# Editing a nanobody against a Pseudomonas Cro/CI family transcriptional regulator

The target is a Cro/CI family transcriptional regulator from Pseudomonas: MRPEEILIPQYDVRGAMGHGQVPADYNEAIRNLVIREDVLREKGVTYTSPEALAMITGWGQSMEGTINDKDPVIVDRGVNEFIGEGVYVLTWHGLLYIKRVQQKDAEHFWLISDNPKNKDLEARIEDVTIHAKVLLVWNAKKV

The starting nanobody, numbered sequentially rather than by an antibody scheme: DVQLVESGGGLVQPGGSLRLSCAASESIDSIFSMAWYRQGPGEQRELVAVISSDGSTYYADSVKGRFTISRDNAKNMVYLLMSNLRPEDTAVYYCNRGDEEPWGQGTQVTVSS

Predicted complex (target, then binder):
């Protein structure tokens, strides 16, 4: 591995967060990614540290249009609190979600589904645990 | 791997009651939270209720006081008891453990006079 490259390991966030059984088809779409740090910088990606980066397999339909089910997703596990509008991996009432988060007021977030078919959730800030911030999504298309 | 099958829907009059069931193909003991969602005609899919493994619950404001979620881990079942039904409750109801594929077929609840 060259000095300017970083290894972004596959991370089973759903298993790690005690989500119970993880469907087999979510486990190993892509194992690890080696990428040049300057490629991330060119895309405007900032992160807490190279060691905090992880690759996860996206899930669900609520973020369709941004993250499709089973899309590879790069997250920053060093982000464990709200640091401004963005897409986060979070827990709310024991449900593990990927959602766009906006602050609604001093005590509430909007948990936003980018899929317009899904209704947004109003959540108390104290009920939300942030696990990571989503940095990049790979949408694969057959050509 | 875990398949979820919804049942118990039907046609009811306003003020009526129904109990929906969600049968899981595998154990749900290790699943911290299970949820019911609904989607009415031309409407967005809405979270209705959540039950965690410790029995704590959450309800959407639109159903609070009228709906009761419960789970029976020994039978791999989740239930939604719906009381005092209104026409606005007309929807296909789904159970899920969050926003995960695959969704079941759902069970239709129709509330009309």
């Amino acid at each position: 591995m060259r000095p300017e490259e970083i290894l972004i390991p596959q991370y089973d966030v759903r298993g790690a967060m005690g989500h119970g059984q993880v469907p087999a088809d979510y486990n190993e779409a892509i194992r690890n990614l080696v990428i040049r740090e300057d490629v991330l910088r060119e895309k405007g990606v900032t992160y807490t540290s190279p060691e905090a980066l992880a690759m996860i397999t996206g899930w669900g339909q609520s973020m369709e249009g941004t993250i499709n089910d089973k899309d590879p997703v790069i997250v920053d596990r060093g982000v464990n609190e709200f640091i401004g509008e963005g897409v986060y991996v979070l827990t709310w009432h024991g449900l593990l979600y990927i959602k766009r988060v906006q602050q609604k007021d001093a005590e509430h977030f909007w948990l936003i589904s980018d899929n317009p078919k899904n209704k947004d959730l109003e959540a108390r800030i104290e009920d939300v645990t942030i696990h990571a911030k989503v940095l990049l999504v790979w949408n694969a298309k057959k050509v | 791997d875990v398949q979820l099958v919804e049942s118990g829907g039907g046609l009811v009059q306003p003020g009526g009651s129904l109990r929906l069931s969600c049968a899981a193909s595998e154990s749900i003991d290790s699943i911290f939270s299970m949820a019911w969602y609904r989607q009415g005609p031309g409407e967005q899919r809405e979270l209705v209720a959540v039950i965690s493994s410790d029995g704590s619950t959450y309800y959407a404001d639109s159903v609070k006081g009228r709906f009761t979620i419960s789970r029976d881990n020994a039978k791999n079942m989740v239930y939604l008891l719906m009381s005092n039904l209104r026409p606005e409750d007309t929807a296909v109801y789904y159970c899920n453990r969050g926003d995960e594929e695959p969704w079941g077929q759902g069970t239709q609840v129709t509330v009309s006079s």

Nothing here is measured in a lab: the structures and the effect of each edit are all computed predictions.

## Round 1: E101D

The binder's E101, in CDR3, hydrogen-bonds to target Q61 and rests against Q61 and D69. Shortening it to aspartate improves predicted binding, and E101D enters the baseline. At this stage D101 has no steady contact with the target, so the contacts don't explain the gain.

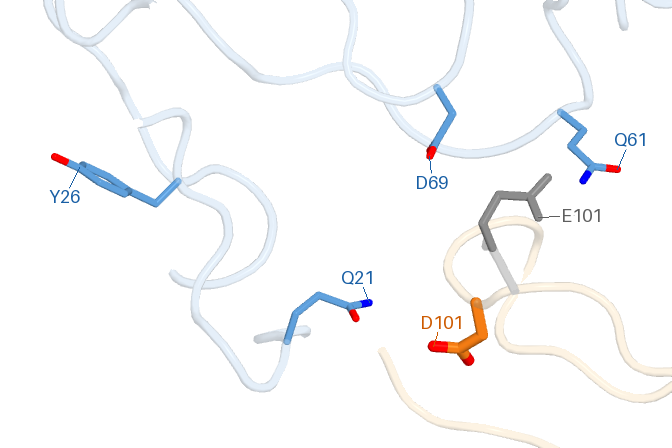
E101D near target Q61 and D69, with the old side chain gray, the new one orange and target residues blue. Only one of the repeated predictions is pictured each time, with dashes for its possible hydrogen bonds; the text follows the consensus of the predictions, so the two can differ.

## Round 2: Y58F

This edit removes the hydroxyl from Y58, a CDR2 residue lying against target W92 and H93. Predicted binding is sharply reduced. The nanobody docks differently, with F58 touching only H93. The hydroxyl may help position the ring, although it has no identified hydrogen-bond partner on the target.

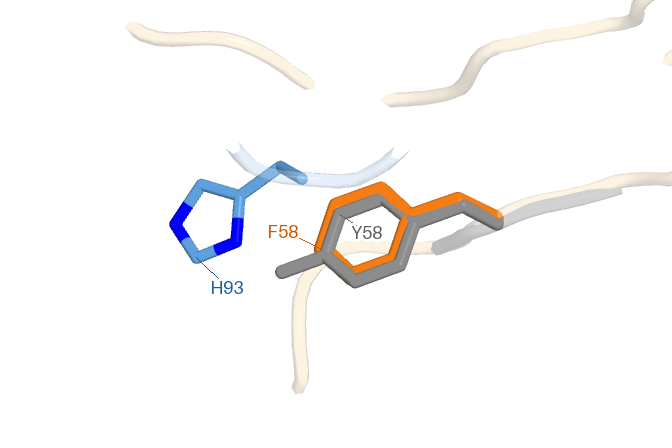
Y58F beside target H93, with the old binder laid onto the new pose.

## Round 3: M34I+E100P

In CDR1, M34 has no steady target contact. In CDR3, E100 touches target R14, H19 and W59, hydrogen-bonding to H19 and, through the backbone, to R14. The pair improves predicted binding, and both edits join E101D in the baseline.

I34 also stays off the target, and P100 only grazes G60 and Q61. Elsewhere, binder R45 gains a hydrogen bond to target Q61 and contact with N118, while binder R97 replaces F32 against target H19. Proline may stiffen CDR3 in a useful shape, or isoleucine may adjust the packing beneath the loops; neither edit can be credited alone.

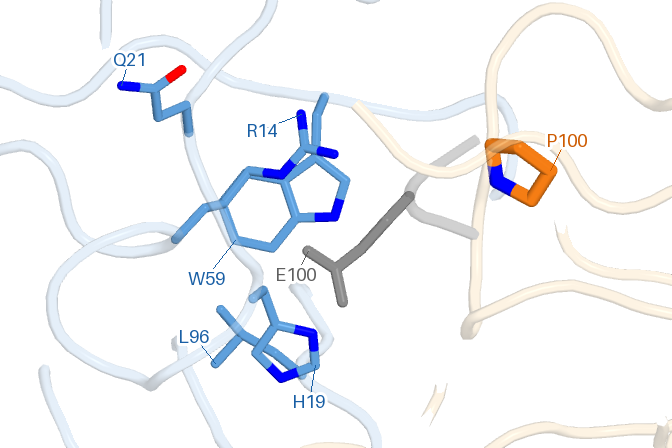
E100P with target R14, H19 and W59.

## Round 4: F32D

F32 in CDR1 just brushes target G18. With aspartate there, predicted binding is reduced. D32 settles against target G94, and binder R97 no longer leans on target H19. One possible cost is partly burying a charge with no positive partner.

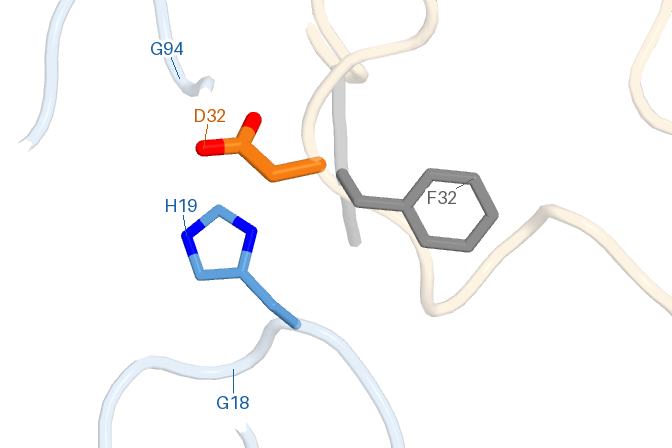
F32D near target G18, H19 and G94.

## Round 5: D99S+D101Q

CDR3's D99 sits against target G60, S62 and Y97, hydrogen-bonding to the S62 side chain and the backbone of Q61 and S62. In the current baseline, D101 also reaches the target, touching G60, Q61 and D69 and bonding to Q61, close to the negative charges of E64 and D69.

Replacing both greatly reduces predicted binding, and no reliable docking emerges. A carboxylate suits a loop presenting backbone amides and a serine hydroxyl, so losing D99 is a plausible cause, but D101Q may contribute.

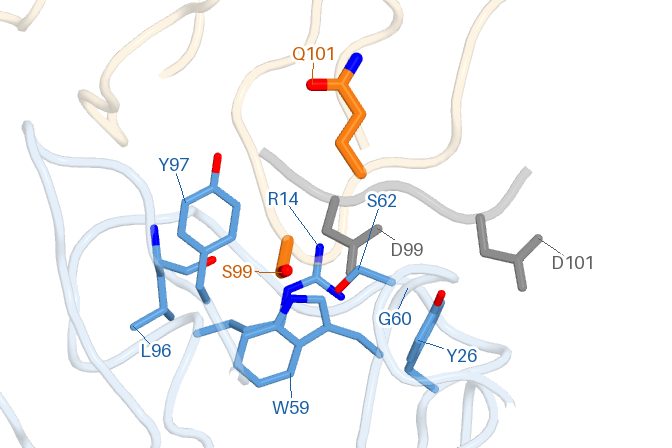
D99S+D101Q laid onto the earlier pose, near target G60, S62 and Y97.

## Round 6: D101T

Here D101 changes alone, at its site beside target G60, Q61 and D69. The result is a large reduction in predicted binding. T101 holds no steady contact, binder R45 loses its Q61 bond and N118 contact, and binder D99 comes away from G60. Removing a charge near two target acids might seem helpful, but the branched threonine apparently fails to support the network around Q61.

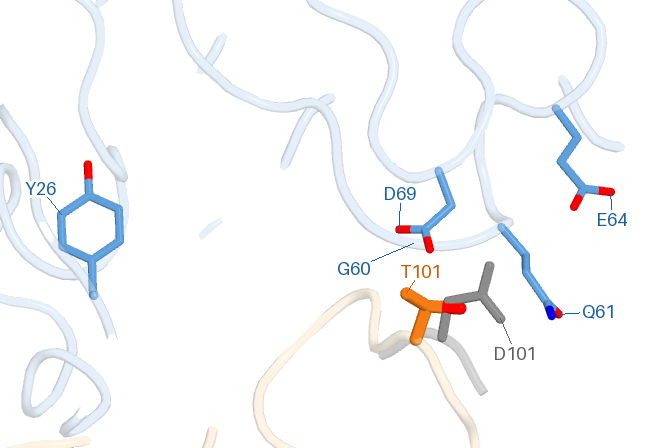
D101T with target G60, Q61, E64 and D69.

## Round 7: D29F+I31M

Both positions lie in CDR1, where D29 makes no lasting target contact and I31 skims target G18. Predicted binding is essentially unchanged, and the baseline stays. Neither new side chain engages the target, so the added hydrophobic surface probably has nothing to cover.

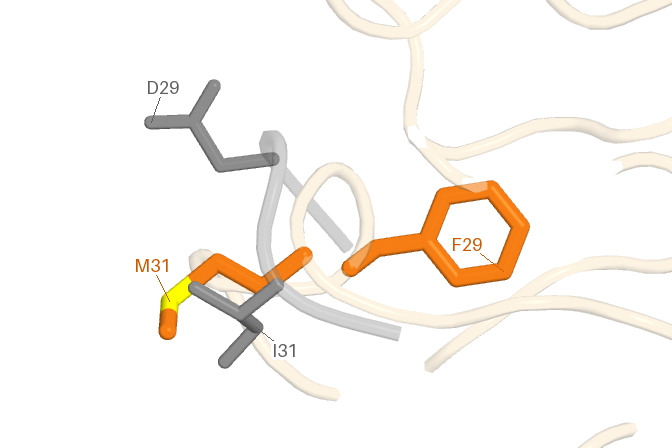
D29F+I31M, with no target residue close enough to draw.

## Round 8: F32P+D101E

Proline replaces F32, at the edge of target G18, while D101, bonded to target Q61, returns to glutamate. Together they leave predicted binding about unchanged and are not kept. P32 meets target G94, and E101 retains the Q61 bond and contact with G60 and D69, though binder R45 leaves target N118. Either acid seems workable in this setting.

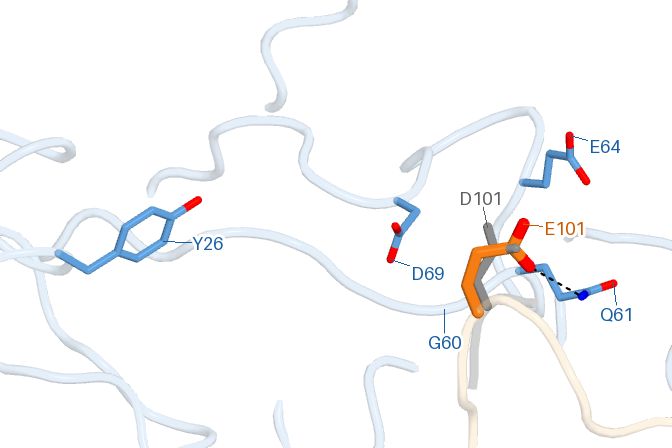
D101E among target G60, Q61, E64 and D69.

## Round 9: G98L

G98 in CDR3 makes only faint contact with target L95 and Y97. Leucine reduces predicted binding severely. L98 reaches target R14 and binder F32 regains H19, but the contacts that binder R45 and R97 gained in round 3 disappear. The loop probably needs glycine's small size or backbone freedom.

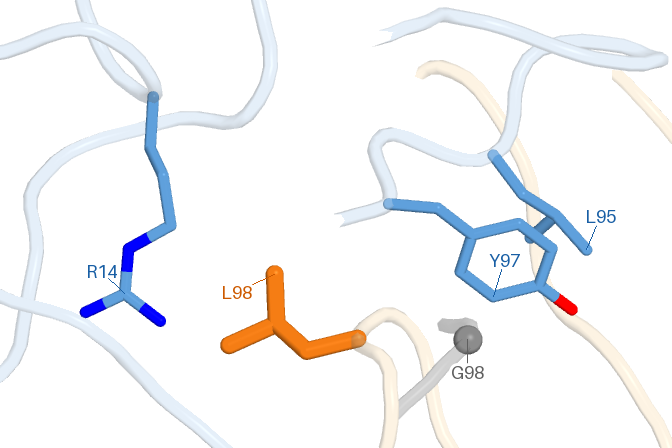
G98L near target R14, L95 and Y97.

## Round 10: S52K+G98D

S52 in CDR2 hydrogen-bonds to the backbone of target H93, and G98 lies lightly against target L95 and Y97. With both made charged, predicted binding is heavily reduced, and the nanobody cannot be placed with confidence. Lysine may be too long for the serine's site, or aspartate may distort CDR3.

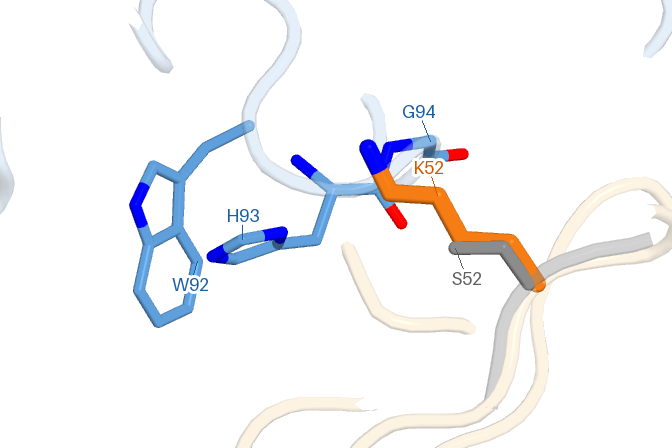
S52K laid onto the earlier pose, beside target W92, H93 and G94.

## Round 11: G98N+D101E

Asparagine replaces G98, next to target L95 and Y97, and glutamate replaces D101, the partner of target Q61. Predicted binding is much reduced, leaving no trustworthy pose to inspect. Suspicion falls on G98N, since D101E is tolerated in round 8 and G98L is harmful alone, but this pair doesn't isolate it.

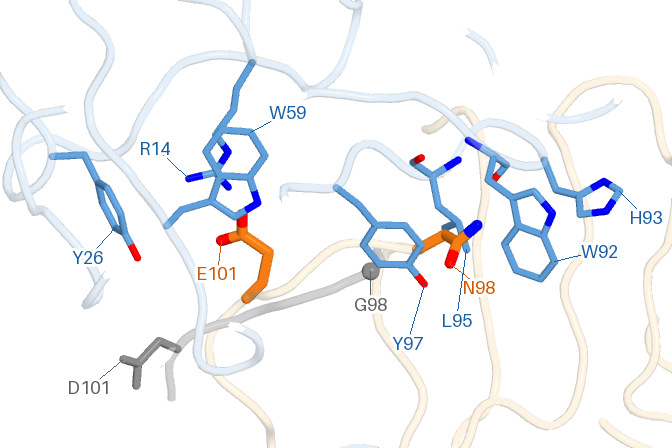
G98N+D101E laid onto the earlier pose, with target R14, W59, L95 and Y97.

## Round 12: S52T+P100E

S52, bonded to the target's H93 backbone, gains a methyl group, and P100, which grazes target G60 and Q61, reverts to glutamate. This strongly reduces predicted binding.

T52 loses the bond and only brushes target G94. E100 forms a salt bridge with target R14 and touches W59, while binder R45 slips off N118 and binder D101 off G60. The salt bridge evidently doesn't offset the losses, which could stem from either edit.

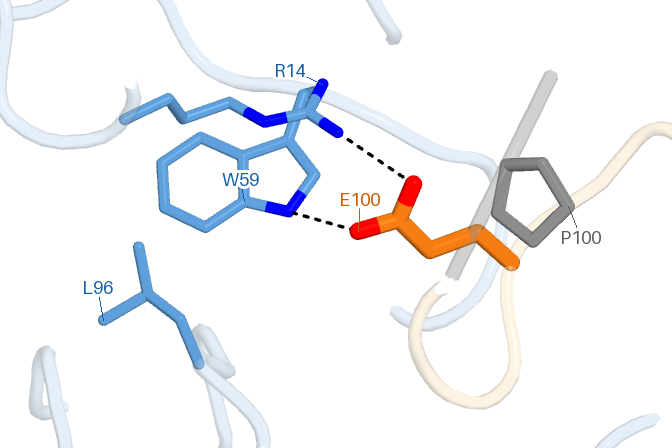
P100E with target R14, W59 and L96.

## Round 13: I31E+D101G

I31, in marginal contact with target G18, becomes acidic, and D101 gives up the side chain that sits by target G60, Q61 and D69. Predicted binding comes out roughly unchanged, so the baseline stands. E31 has no steady contact, while G101 bonds to Q61 through the backbone. On this baseline, keeping a Q61 bond may matter more than charge: aspartate, glutamate and glycine manage it, and threonine doesn't.

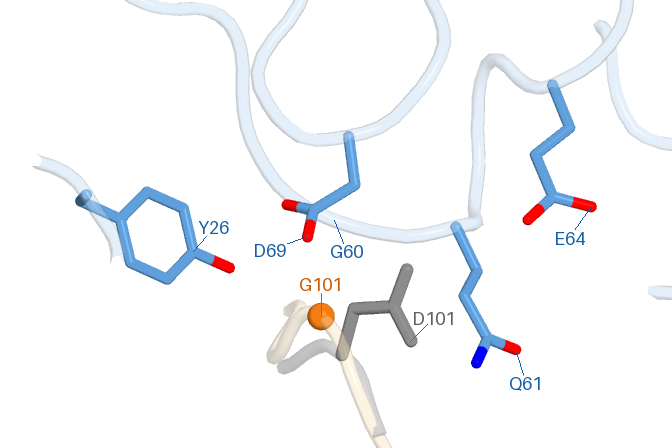
D101G near target G60, Q61, E64 and D69.

## Round 14: R97Y+P100S

In CDR3, R97 rests on target H19 and bonds to its backbone, while P100 skims target G60 and Q61. Predicted binding is reduced by the pair. Y97 scarcely reaches target R14 and L95, S100 bonds to R14, and binder R45 loses its hold on Q61 and N118. Losing the H19 anchor or loosening the loop could each be responsible.

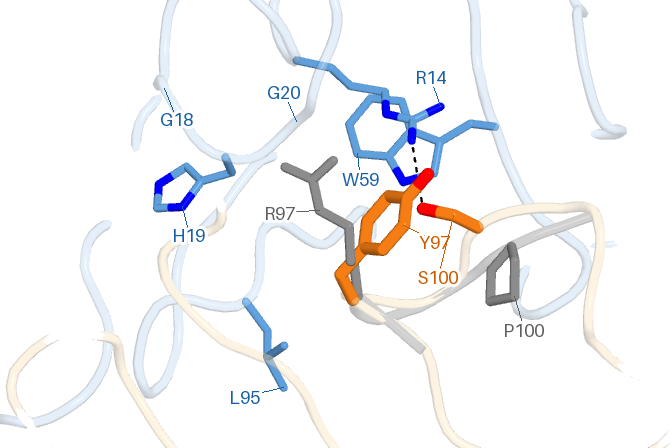
R97Y+P100S with target R14, H19, W59 and L95.

## Round 15: S52N+P102T

These edits alter S52, with its bond to the target's H93 backbone, and CDR3's P102, which lightly touches target Q61. Predicted binding is greatly reduced, and the docking becomes too uncertain to interpret. Every pair that enlarges S52 fares badly, suggesting a tight site, although losing the proline could also matter.

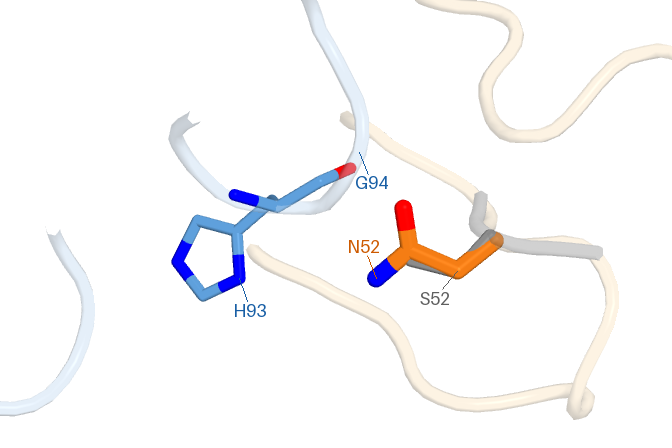
S52N laid onto the earlier pose, beside target H93 and G94.

## Round 16: F32H+S33A

F32 brushes target G18, and its CDR1 neighbour S33 bonds to the target's H93 backbone while touching G94 and L95. The edits leave predicted binding about unchanged and are not carried forward. H32 bonds to the backbone of target M17 and G18 and contacts G18, H19 and G94. A33 keeps the packing but loses the H93 bond. Gain and loss may cancel, or both may be minor.

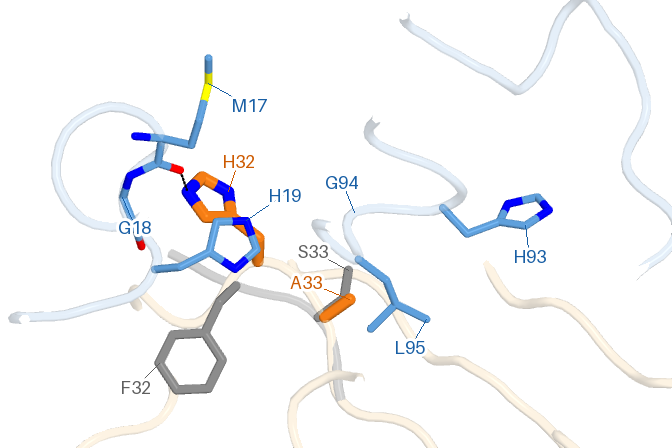
F32H+S33A with target M17, G18, H19, H93, G94 and L95.

## The final design: M34I+E100P+E101D

The best design is the baseline from round 3, with a confidently modelled interface and predicted binding greatly improved over the start: DVQLVESGGGLVQPGGSLRLSCAASESIDSIFSIAWYRQGPGEQRELVAVISSDGSTYYADSVKGRFTISRDNAKNMVYLLMSNLRPEDTAVYYCNRGDPDPWGQGTQVTVSS

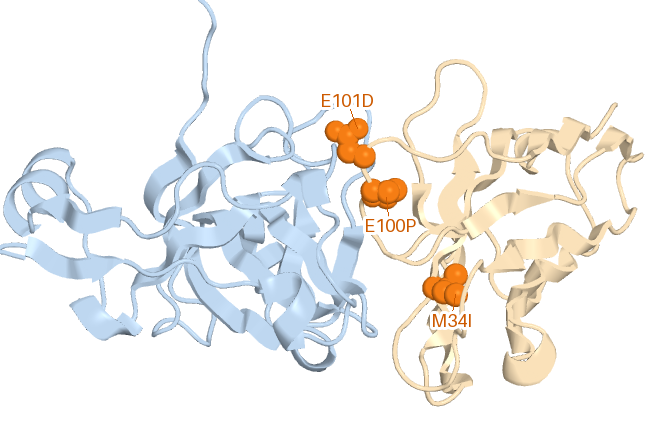
The whole final complex, target pale blue and binder pale orange, with the side chains of M34I+E100P+E101D as orange spheres.

## What this target wants

The predictions favor a binder that uses its framework as well as its loops. Binder A35, L47, V50 and Y58 cover the target's hydrophobic W92, L95 and L121, and binder Y37 bonds to target Y97. Framework Q44, R45 and E46 run along target P116 to K119, with backbone hydrogen bonds and a salt bridge from E46 to K119. Of these binder positions only 58 is edited, and it favors tyrosine over phenylalanine.

In the loops, the favored arrangement is a small serine at 52 against target H93, arginine at 97 against target H19, glycine at 98, and aspartate at 99 gripping target G60 to S62. Proline at 100 is favored together with I34, and 101 then does best with a residue that can bond to target Q61. The evidence for 34, 52, 97, 99 and 100 comes only from paired edits.

CDR1 positions 29 and 31 to 33 look more forgiving, apart from aspartate at 32. The predictions argue against a side chain at 98, extra bulk at 52, threonine at 101, and CDR3 edits that gain contact with target R14 at the expense of the network around Q61 and N118.